# An antibody against a Streptomyces Mutator family transposase

Our target is a Mutator family transposase from Streptomyces, possibly just one domain of it. The site spans helices and loop residues, with a hydrophobic patch bordered by charges.

Target sequence: MADKVREDDAIRGVVERLTSAFSATHSPADVEAAVAKTHASFMDRPVREFVPVLVERKARALLSESSG

Starting antibody Fv, numbered sequentially along each chain: VH: QVQLVQSGAEVKKPGSSVKVSCKASGGISDNSFFGWVRQAPGQGLEWVGSVFPTYGVTNYARKFQGRVTITADKSSNIAYMELTSLRFEDTAVYYCARSELRIDDETDYVYALGFRVWGQGTTVTVSS VL: QSALTQPPSASGSPGQSVTISCTGTYNDIGNRGGASWYQQHAGKVPKLMIFEVNKRPSGVPDRFSGSKSGNTASLTVSGLQAEDEADYYCSSYDLKRGTWVFGGGTKLTVL

Modelled complex:
Amino acid sequence: MADKVREDDAIRGVVERLTSAFSATHSPADVEAAVAKTHASFMDRPVREFVPVLVERKARALLSESSG
Amino acid sequence: QVQLVQSGAEVKKPGSSVKVSCKASGGISDNSFFGWVRQAPGQGLEWVGSVFPTYGVTNYARKFQGRVTITADKSSNIAYMELTSLRFEDTAVYYCARSELRIDDETDYVYALGFRVWGQGTTVTVSS
Amino acid sequence: QSALTQPPSASGSPGQSVTISCTGTYNDIGNRGGASWYQQHAGKVPKLMIFEVNKRPSGVPDRFSGSKSGNTASLTVSGLQAEDEADYYCSSYDLKRGTWVFGGGTKLTVL
Repeated sequence: MADKVREDDAIRGVVERLTSAFSATHSPADVEAAVAKTHASFMDRPVREFVPVLVERKARALLSESSG
Repeated sequence: QVQLVQSGAEVKKPGSSVKVSCKASGGISDNSFFGWVRQAPGQGLEWVGSVFPTYGVTNYARKFQGRVTITADKSSNIAYMELTSLRFEDTAVYYCARSELRIDDETDYVYALGFRVWGQGTTVTVSS
Repeated sequence: QSALTQPPSASGSPGQSVTISCTGTYNDIGNRGGASWYQQHAGKVPKLMIFEVNKRPSGVPDRFSGSKSGNTASLTVSGLQAEDEADYYCSSYDLKRGTWVFGGGTKLTVL
């Protein structure tokens, strides 16, 4: 339970950073959707420690492709 | 070059707490994480826990769960380890150490690269 | 007790090779990240010698090499020198538990 709350907080931080980084090309809603989609793809991973860095990396790639 | 500088030696009574700091001179990158490893006199290395500062994610060895809190402040480049309810067996040198991740984007496999940079150690002595 | 099993001691003469073993499980040593190895001289901080099974950080001489077979990693020190006398620890990241684990250490004596 506490680990899920910490992971959710980390993912919110990912959304905040990517919203700022892609503000010129994507809405906050677009960023949230990309992060949520990416986060869902890691739900079956047993070790959760690195999920936020993987999510940020993948979501950034998705947003970069759609902006350019 | 990255250096890790730890706070000075501590003498503590059983039942008290200690908070050790670790400052990273080169800053904290998004892929960096910090581990705390202790070594009791004449004993081996024992992992205590880690923090991934950018994401606020922590992980602790089972034996320390409930007694240890590891934090990091990315803006100041300082990591902390607080150990509570100290026992005589907690007498040890406590090292902070930095590792990094390598990620294979095709497989999403995460490699933790081992602890490449070590602080000088902080001696914590628990005595009555 | 250690999650990874190392012999408590090893020895060799100058110029010889010595191999130190480290046995774990498929979740740690047996995964793709494998083992790391640390050297610690008496009274000094540990130094990373090998990571990802067989990779050397910059500045580590190539007479230090690593390998693994199944769930057993090995550190080989060739051309043994007096300065190699130290404690050696293996370590791995357990992908099931999300924790680091260390071996109990091996005291290498150069005769």

All structures and outcomes here are computed predictions, not measurements.

At the start, heavy-chain Phe52, Tyr55, Leu101, Ile103 and Val110 cover the patch around target Phe50, Val53 and Leu54. Heavy-chain Asp105 and Asp108 pair with target Arg57 and Lys58, while light-chain Tyr93 hydrogen-bonds to target Glu49. This design is our first baseline, and any variant that improves on the baseline takes its place.

## Heavy-chain T58A + L101F + light-chain Y93F

The predicted verdict is a loss. In the baseline, heavy-chain Thr58 hydrogen-bonds to target Arg6, heavy-chain Leu101 touches target Phe50, and light-chain Tyr93 offers its hydroxyl to target Glu49. Removing hydroxyls may hurt, but the variant cannot be placed reliably, so its contacts are unknown.

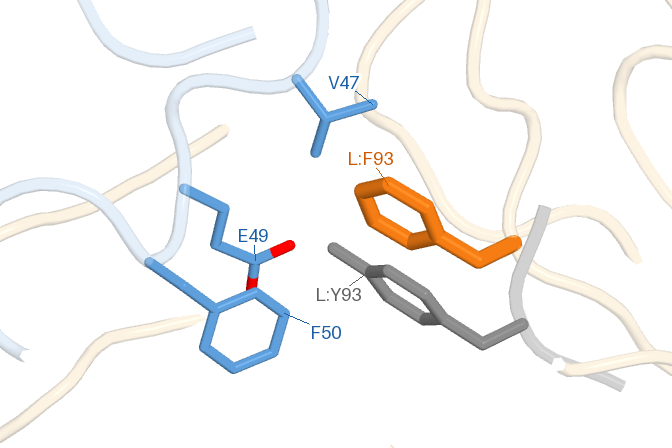
Light-chain Y93F beside target Val47, Glu49 and Phe50, with the old side chain gray, the new one orange and target residues blue. Each close-up shows one of several predicted models, with close polar atoms joined by dashes; only those that persist from model to model count as bonds in the text.

## Heavy-chain S32A + light-chain R97V

Once these replacements are in, predicted affinity is higher, and we keep both. Light-chain Arg97 only grazes target Val47, and neither new side chain makes a lasting contact, so the interface offers no clear explanation.

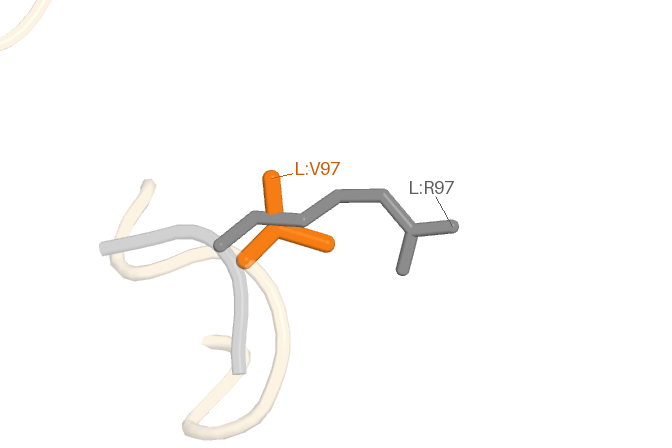
Light-chain R97V, with no target residue near enough to draw.

## Heavy-chain Y55V + I103V + D108E

The computed call on binding is strongly unfavorable. Heavy-chain Tyr55 normally covers target Val14, Pro52 and Val53 and hydrogen-bonds to target Glu56. Heavy-chain Ile103 meets target Val53 and Arg57, while heavy-chain Asp108 engages target Phe42, Arg45 and Lys58. The valines may fall short and the glutamate overreach, but no dependable complex emerges to tell us.

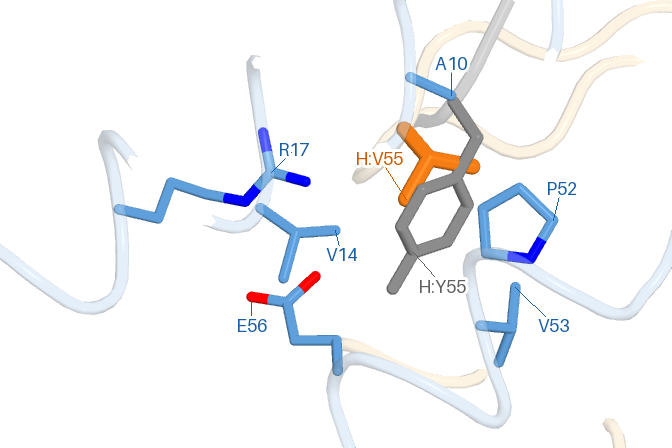
Heavy-chain Y55V among target Val14, Pro52, Val53 and Glu56.

## Heavy-chain N59T + light-chain G98T

On this prediction, binding would be much weaker. Heavy-chain Thr59 still touches target Glu49 but loses the asparagine's hydrogen bond. Light-chain Thr98, like the glycine, only brushes target Val47 and Glu49. The missing bond could matter, as could a branched residue in a loop that may need glycine's flexibility.

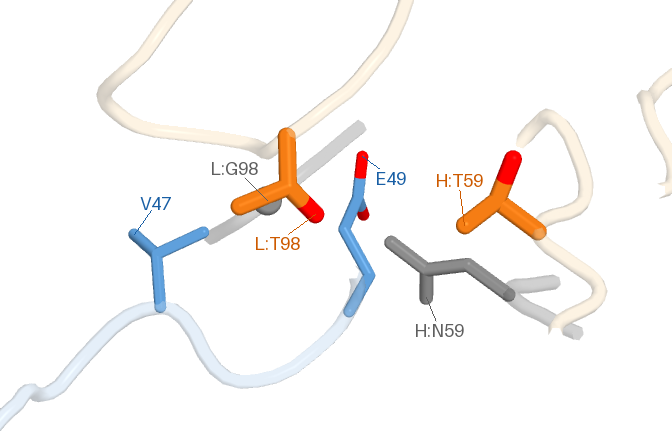
Heavy-chain N59T and light-chain G98T near target Val47 and Glu49.

## Heavy-chain F33T + A112P + light-chain L95Y

This variant is expected to bind more tightly, and it becomes the baseline. Heavy-chain Pro112 rests against target Phe50, where alanine has no stable contact, and may also stiffen its loop. Heavy-chain Thr33 largely gives up the phenylalanine's contacts with target Glu49 and Phe50, and light-chain Tyr95 stays peripheral. Contacts with target Arg6 and Val53 also lapse elsewhere. The proline plausibly compensates, though we cannot separate the three replacements.

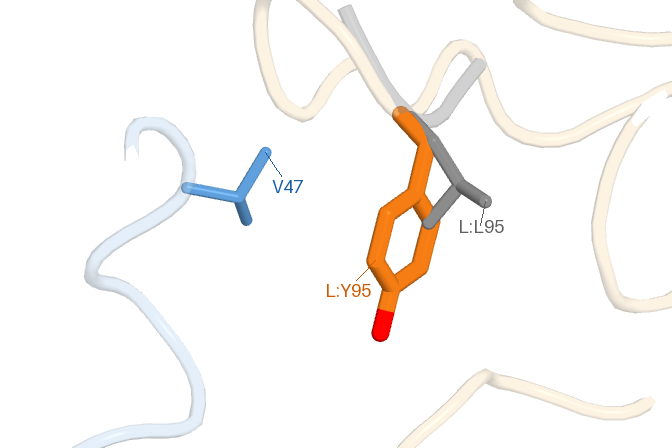
Light-chain L95Y beside target Val47.

## Heavy-chain N31D + Y109E + R116D

In the model, this set seems to help binding, so we carry it forward. Heavy-chain Asp31 turns a glancing contact with target Arg57 into a salt bridge, and heavy-chain Ile103 regains target Val53. The other two new acids have no steady partner, although extra negative charge may suit this basic edge of the site.

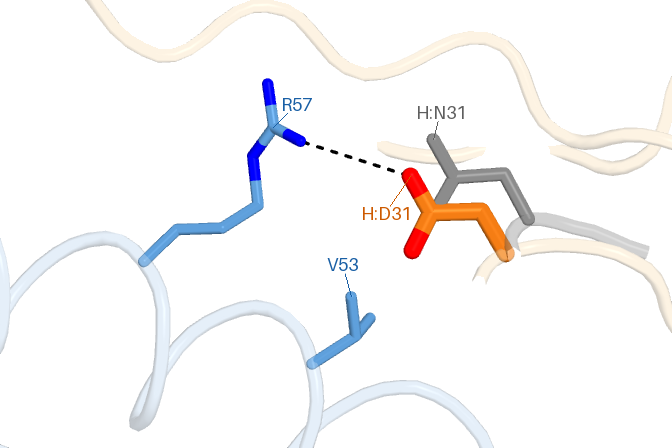
Heavy-chain N31D with target Val53 and Arg57.

## Heavy-chain V110L + light-chain Y95K

The verdict is a large predicted loss, with no trustworthy placement of the antibody. In the baseline, heavy-chain Val110 fits against target Phe50 and Leu54, while light-chain Tyr95 merely skims target Val47. Leucine may crowd a snug fit, though the added positive charge could also contribute.

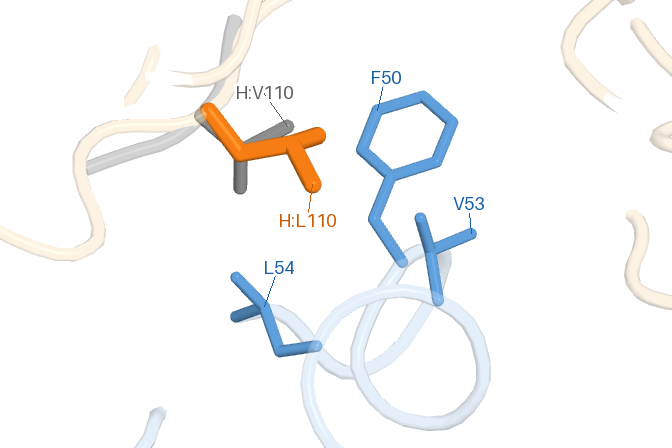
Heavy-chain V110L facing target Phe50, Val53 and Leu54.

## Heavy-chain F52M + L101Y + I103Y

With these in place, modelled affinity is about unchanged, and the baseline stays. Heavy-chain Met52 lets go of target Val53 as heavy-chain Tyr101 picks it up, and both retain target Phe50. Heavy-chain Tyr103 trades target Val53 for Leu54. Meanwhile, heavy-chain Asp105 loses its salt bridge and heavy-chain Glu109 gains one with target Arg45. The exchanges appear to balance.

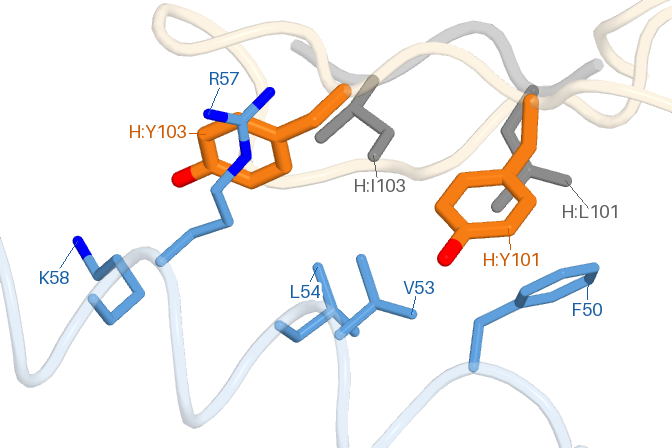
Heavy-chain I103Y + L101Y with target Phe50, Val53, Leu54 and Arg57.

## Heavy-chain Y55L + D108T + light-chain Y93P

Evaluated for binding, this variant gets a strongly unfavorable prediction and no reliable structure. It removes the tyrosines that bond to target Glu56 and Glu49, along with the charge that pairs with target Lys58. Any of these losses might be responsible.

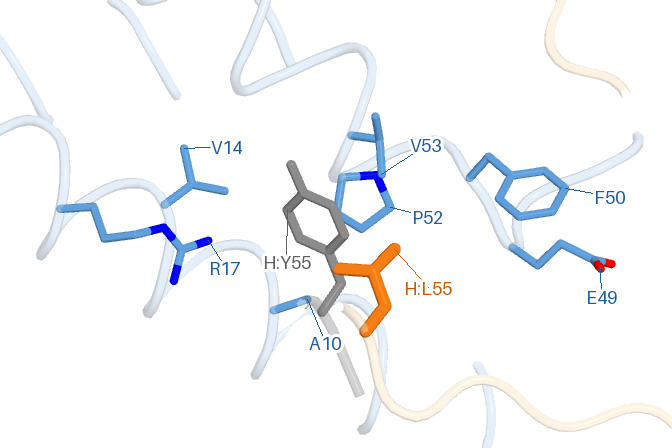
Heavy-chain Y55L near target Ala10, Val14, Pro52 and Val53.

## Heavy-chain F34I + light-chain D28N + R32E

These replacements are predicted to make binding stronger, and all join the baseline. None of the positions holds a contact with the target, before or after. An indirect effect on loop shape or charge is possible, but the contacts cannot say.

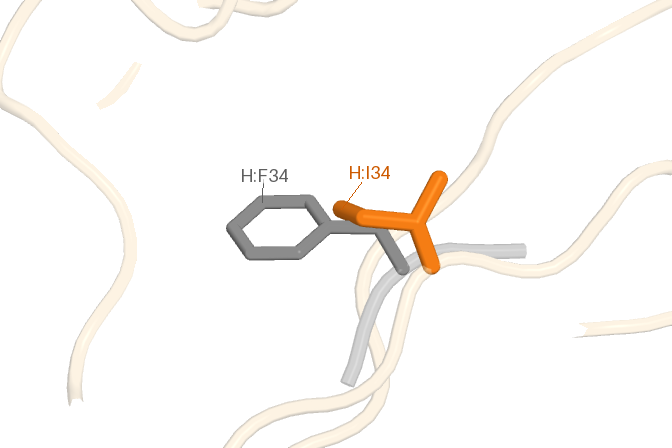
Heavy-chain F34I, with no target residue within drawing range.

## Heavy-chain T107S + light-chain Y93D + G98S

This variant is expected to bind less tightly than the baseline. Light-chain Asp93 loses the tyrosine's packing against target Val47 and Phe50 and its hydrogen bond to target Glu49. Light-chain Ser98 moves onto target Val47, apparently without making up the difference. Heavy-chain position 107 only grazes target Arg45 either way.

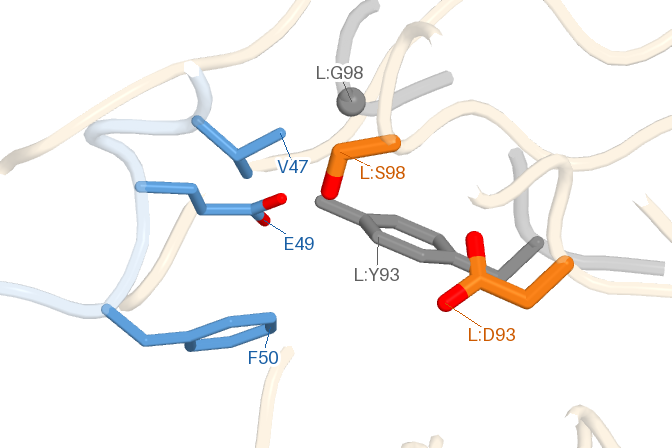
Light-chain G98S + Y93D beside target Val47, Glu49 and Phe50.

## Heavy-chain L101K + V110T + light-chain G98D

As modelled, this trio seems to hurt binding badly. Heavy-chain Lys101 and Thr110 still touch target Phe50, but bring polar groups to a hydrophobic surface, and the threonine loses target Leu54. Light-chain Asp98 sits close to target Glu49, where repulsion is likely. Elsewhere, heavy-chain Asp31 loses its salt bridge and heavy-chain Phe52 leaves target Phe50.

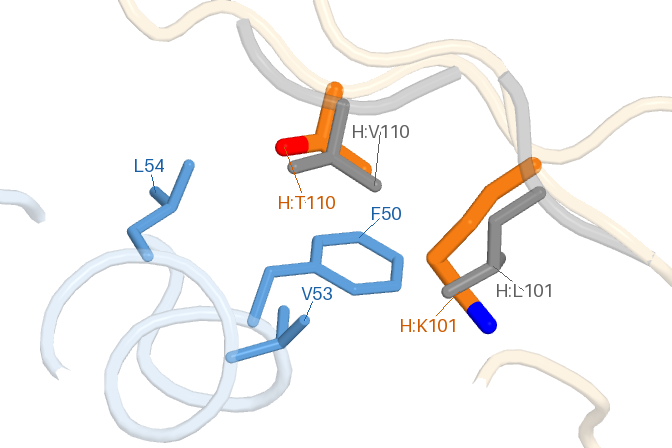
Heavy-chain V110T + L101K with target Phe50, Val53 and Leu54.

## Heavy-chain N59Y + light-chain Y95F

Here the computed verdict is a loss. Heavy-chain Asn59 by now only brushes target Glu49, whereas tyrosine lies against both target Glu49 and Phe50. Light-chain Phe95 sheds just a faint contact with target Pro46. The contacts do not explain this result.

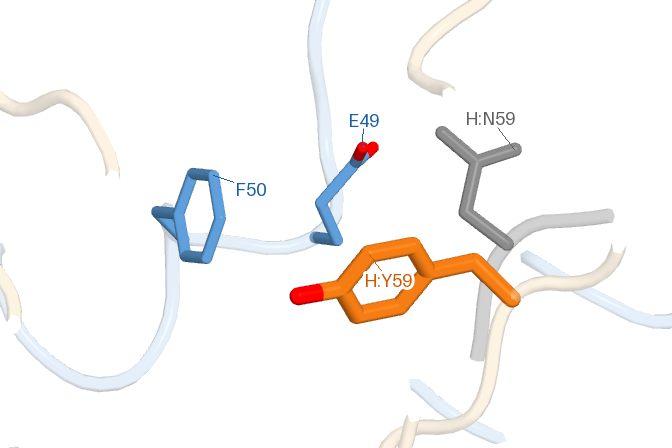
Heavy-chain N59Y beside target Glu49 and Phe50.

## Heavy-chain D31Y + I103Q + light-chain Y93F

Once these are in the sequence, predicted affinity is far lower. Heavy-chain Tyr31 trades the salt bridge with target Arg57 for contact with target Val53. Heavy-chain Gln103 swaps packing on both for a hydrogen bond to that arginine. Light-chain Phe93 keeps the ring contacts but cannot bond to target Glu49. Both variants containing light-chain Y93F lose, which suggests the hydroxyl matters, though neither isolates it.

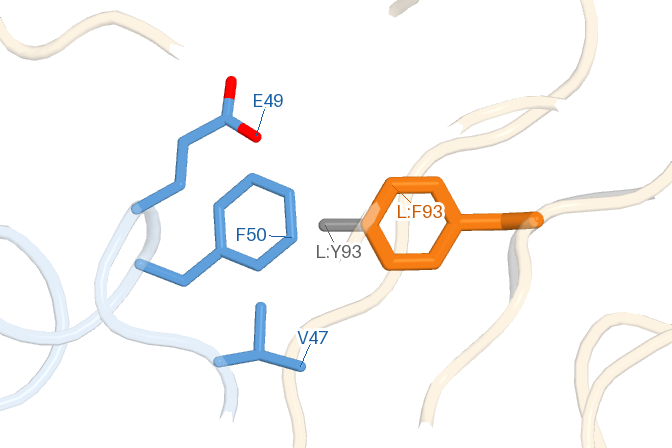
Light-chain Y93F with target Val47, Glu49 and Phe50.

## Heavy-chain F52Y + D105T + light-chain V97F

The model's call on binding is unfavorable. Heavy-chain Tyr52 keeps target Phe50 and Val53, and light-chain Phe97 remains marginal. Heavy-chain Thr105 touches target Arg57 and makes a backbone hydrogen bond with target Lys58, but the salt bridge is gone. That missing charge is a plausible cause.

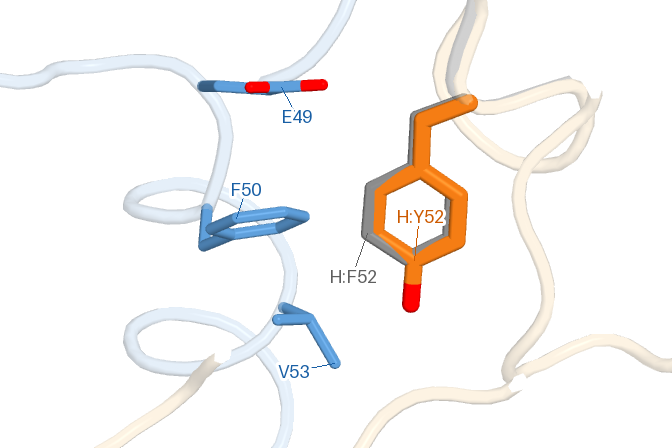
Heavy-chain F52Y near target Glu49, Phe50 and Val53.

## Heavy-chain D105F + light-chain Y95R

On this prediction, the pair would weaken binding. Heavy-chain Phe105 lies against target Arg57 in place of the salt bridge, and heavy-chain Ile103 loses that arginine. Light-chain Arg95 only skims target Val47. A ring seems a poor substitute for the acid.

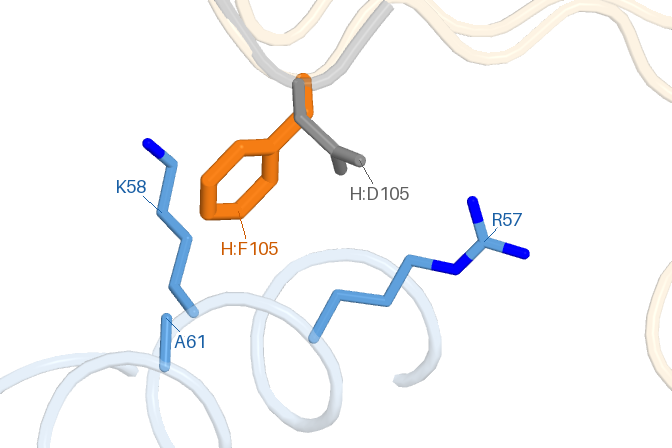
Heavy-chain D105F beside target Arg57, Lys58 and Ala61.

## Heavy-chain T58Q + D105G + P112S

This variant is predicted to hold the target less firmly than the baseline. Heavy-chain Gln58 adds a hydrogen bond to target Arg6. However, heavy-chain Gly105 forfeits the salt bridge with target Arg57, and heavy-chain Ser112 hardly reaches target Phe50. Those losses probably outweigh the new bond.

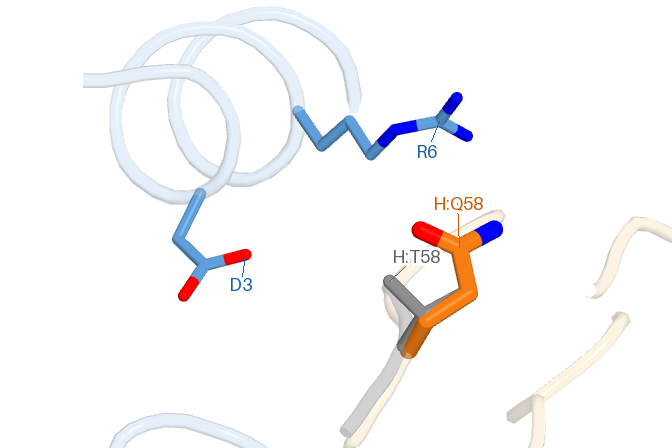
Heavy-chain T58Q with target Asp3 and Arg6.

## Heavy-chain Y55I + light-chain V97F

By computation, this pair seems to hurt binding severely. Heavy-chain Ile55 keeps target Ala10 and Pro52 but loses target Val14, Val53 and the bond to Glu56. Light-chain Tyr93 also slips off target Phe50. Since light-chain position 97 only brushes target Val47 either way, losing the tyrosine's reach is the likelier cause.

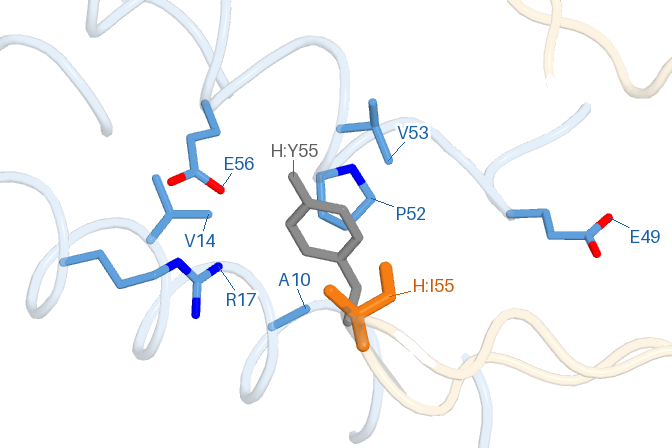
Heavy-chain Y55I among target Ala10, Val14, Pro52, Val53 and Glu56.

## The resulting design and what the target wants

The best design carries heavy-chain N31D + S32A + F33T + F34I + Y109E + A112P + R116D and light-chain D28N + R32E + L95Y + R97V. It is predicted to bind far better than the start, with a confidently modelled interface.

Final sequence: VH: QVQLVQSGAEVKKPGSSVKVSCKASGGISDDATIGWVRQAPGQGLEWVGSVFPTYGVTNYARKFQGRVTITADKSSNIAYMELTSLRFEDTAVYYCARSELRIDDETDEVYPLGFDVWGQGTTVTVSS VL: QSALTQPPSASGSPGQSVTISCTGTYNNIGNEGGASWYQQHAGKVPKLMIFEVNKRPSGVPDRFSGSKSGNTASLTVSGLQAEDEADYYCSSYDYKVGTWVFGGGTKLTVL

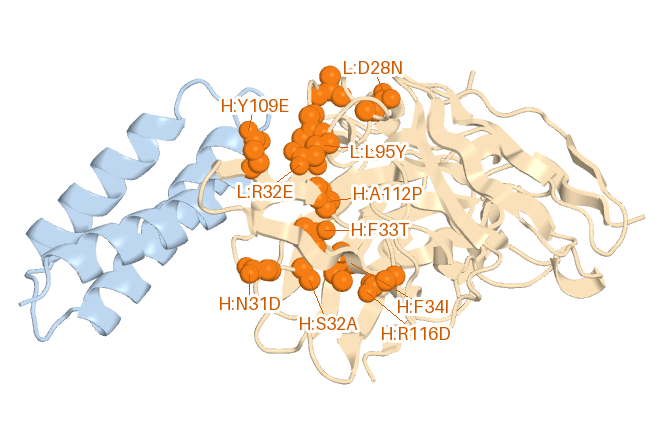
The final complex, with the target pale blue, the binder pale orange and side chains that differ from the start as orange spheres.

So what does this target want? Our replacements always come in groups, and some gains have no contact explanation, so lessons about single positions are inferences.

At the center, the predictions favor hydrophobic cover for target Phe50, Val53 and Leu54, supplied by heavy-chain Phe52, Leu101, Ile103, Val110 and Pro112. The first three tolerate a joint change to methionine and two tyrosines, whereas both variants that replace heavy-chain Val110 fare far worse.

They also favor two tyrosines that combine packing with a hydrogen bond: heavy-chain Tyr55 toward target Glu56, and light-chain Tyr93 toward target Glu49. Along the basic edge they favor acids, with heavy-chain Asp31 and Asp105 at target Arg57 and heavy-chain Asp108 at target Lys58.

The predictions argue against replacing those tyrosines, neutralizing those acids, or putting lysine and threonine at heavy-chain positions 101 and 110. Near target Glu49, they favor keeping heavy-chain Asn59 and light-chain Gly98, and avoiding added negative charge.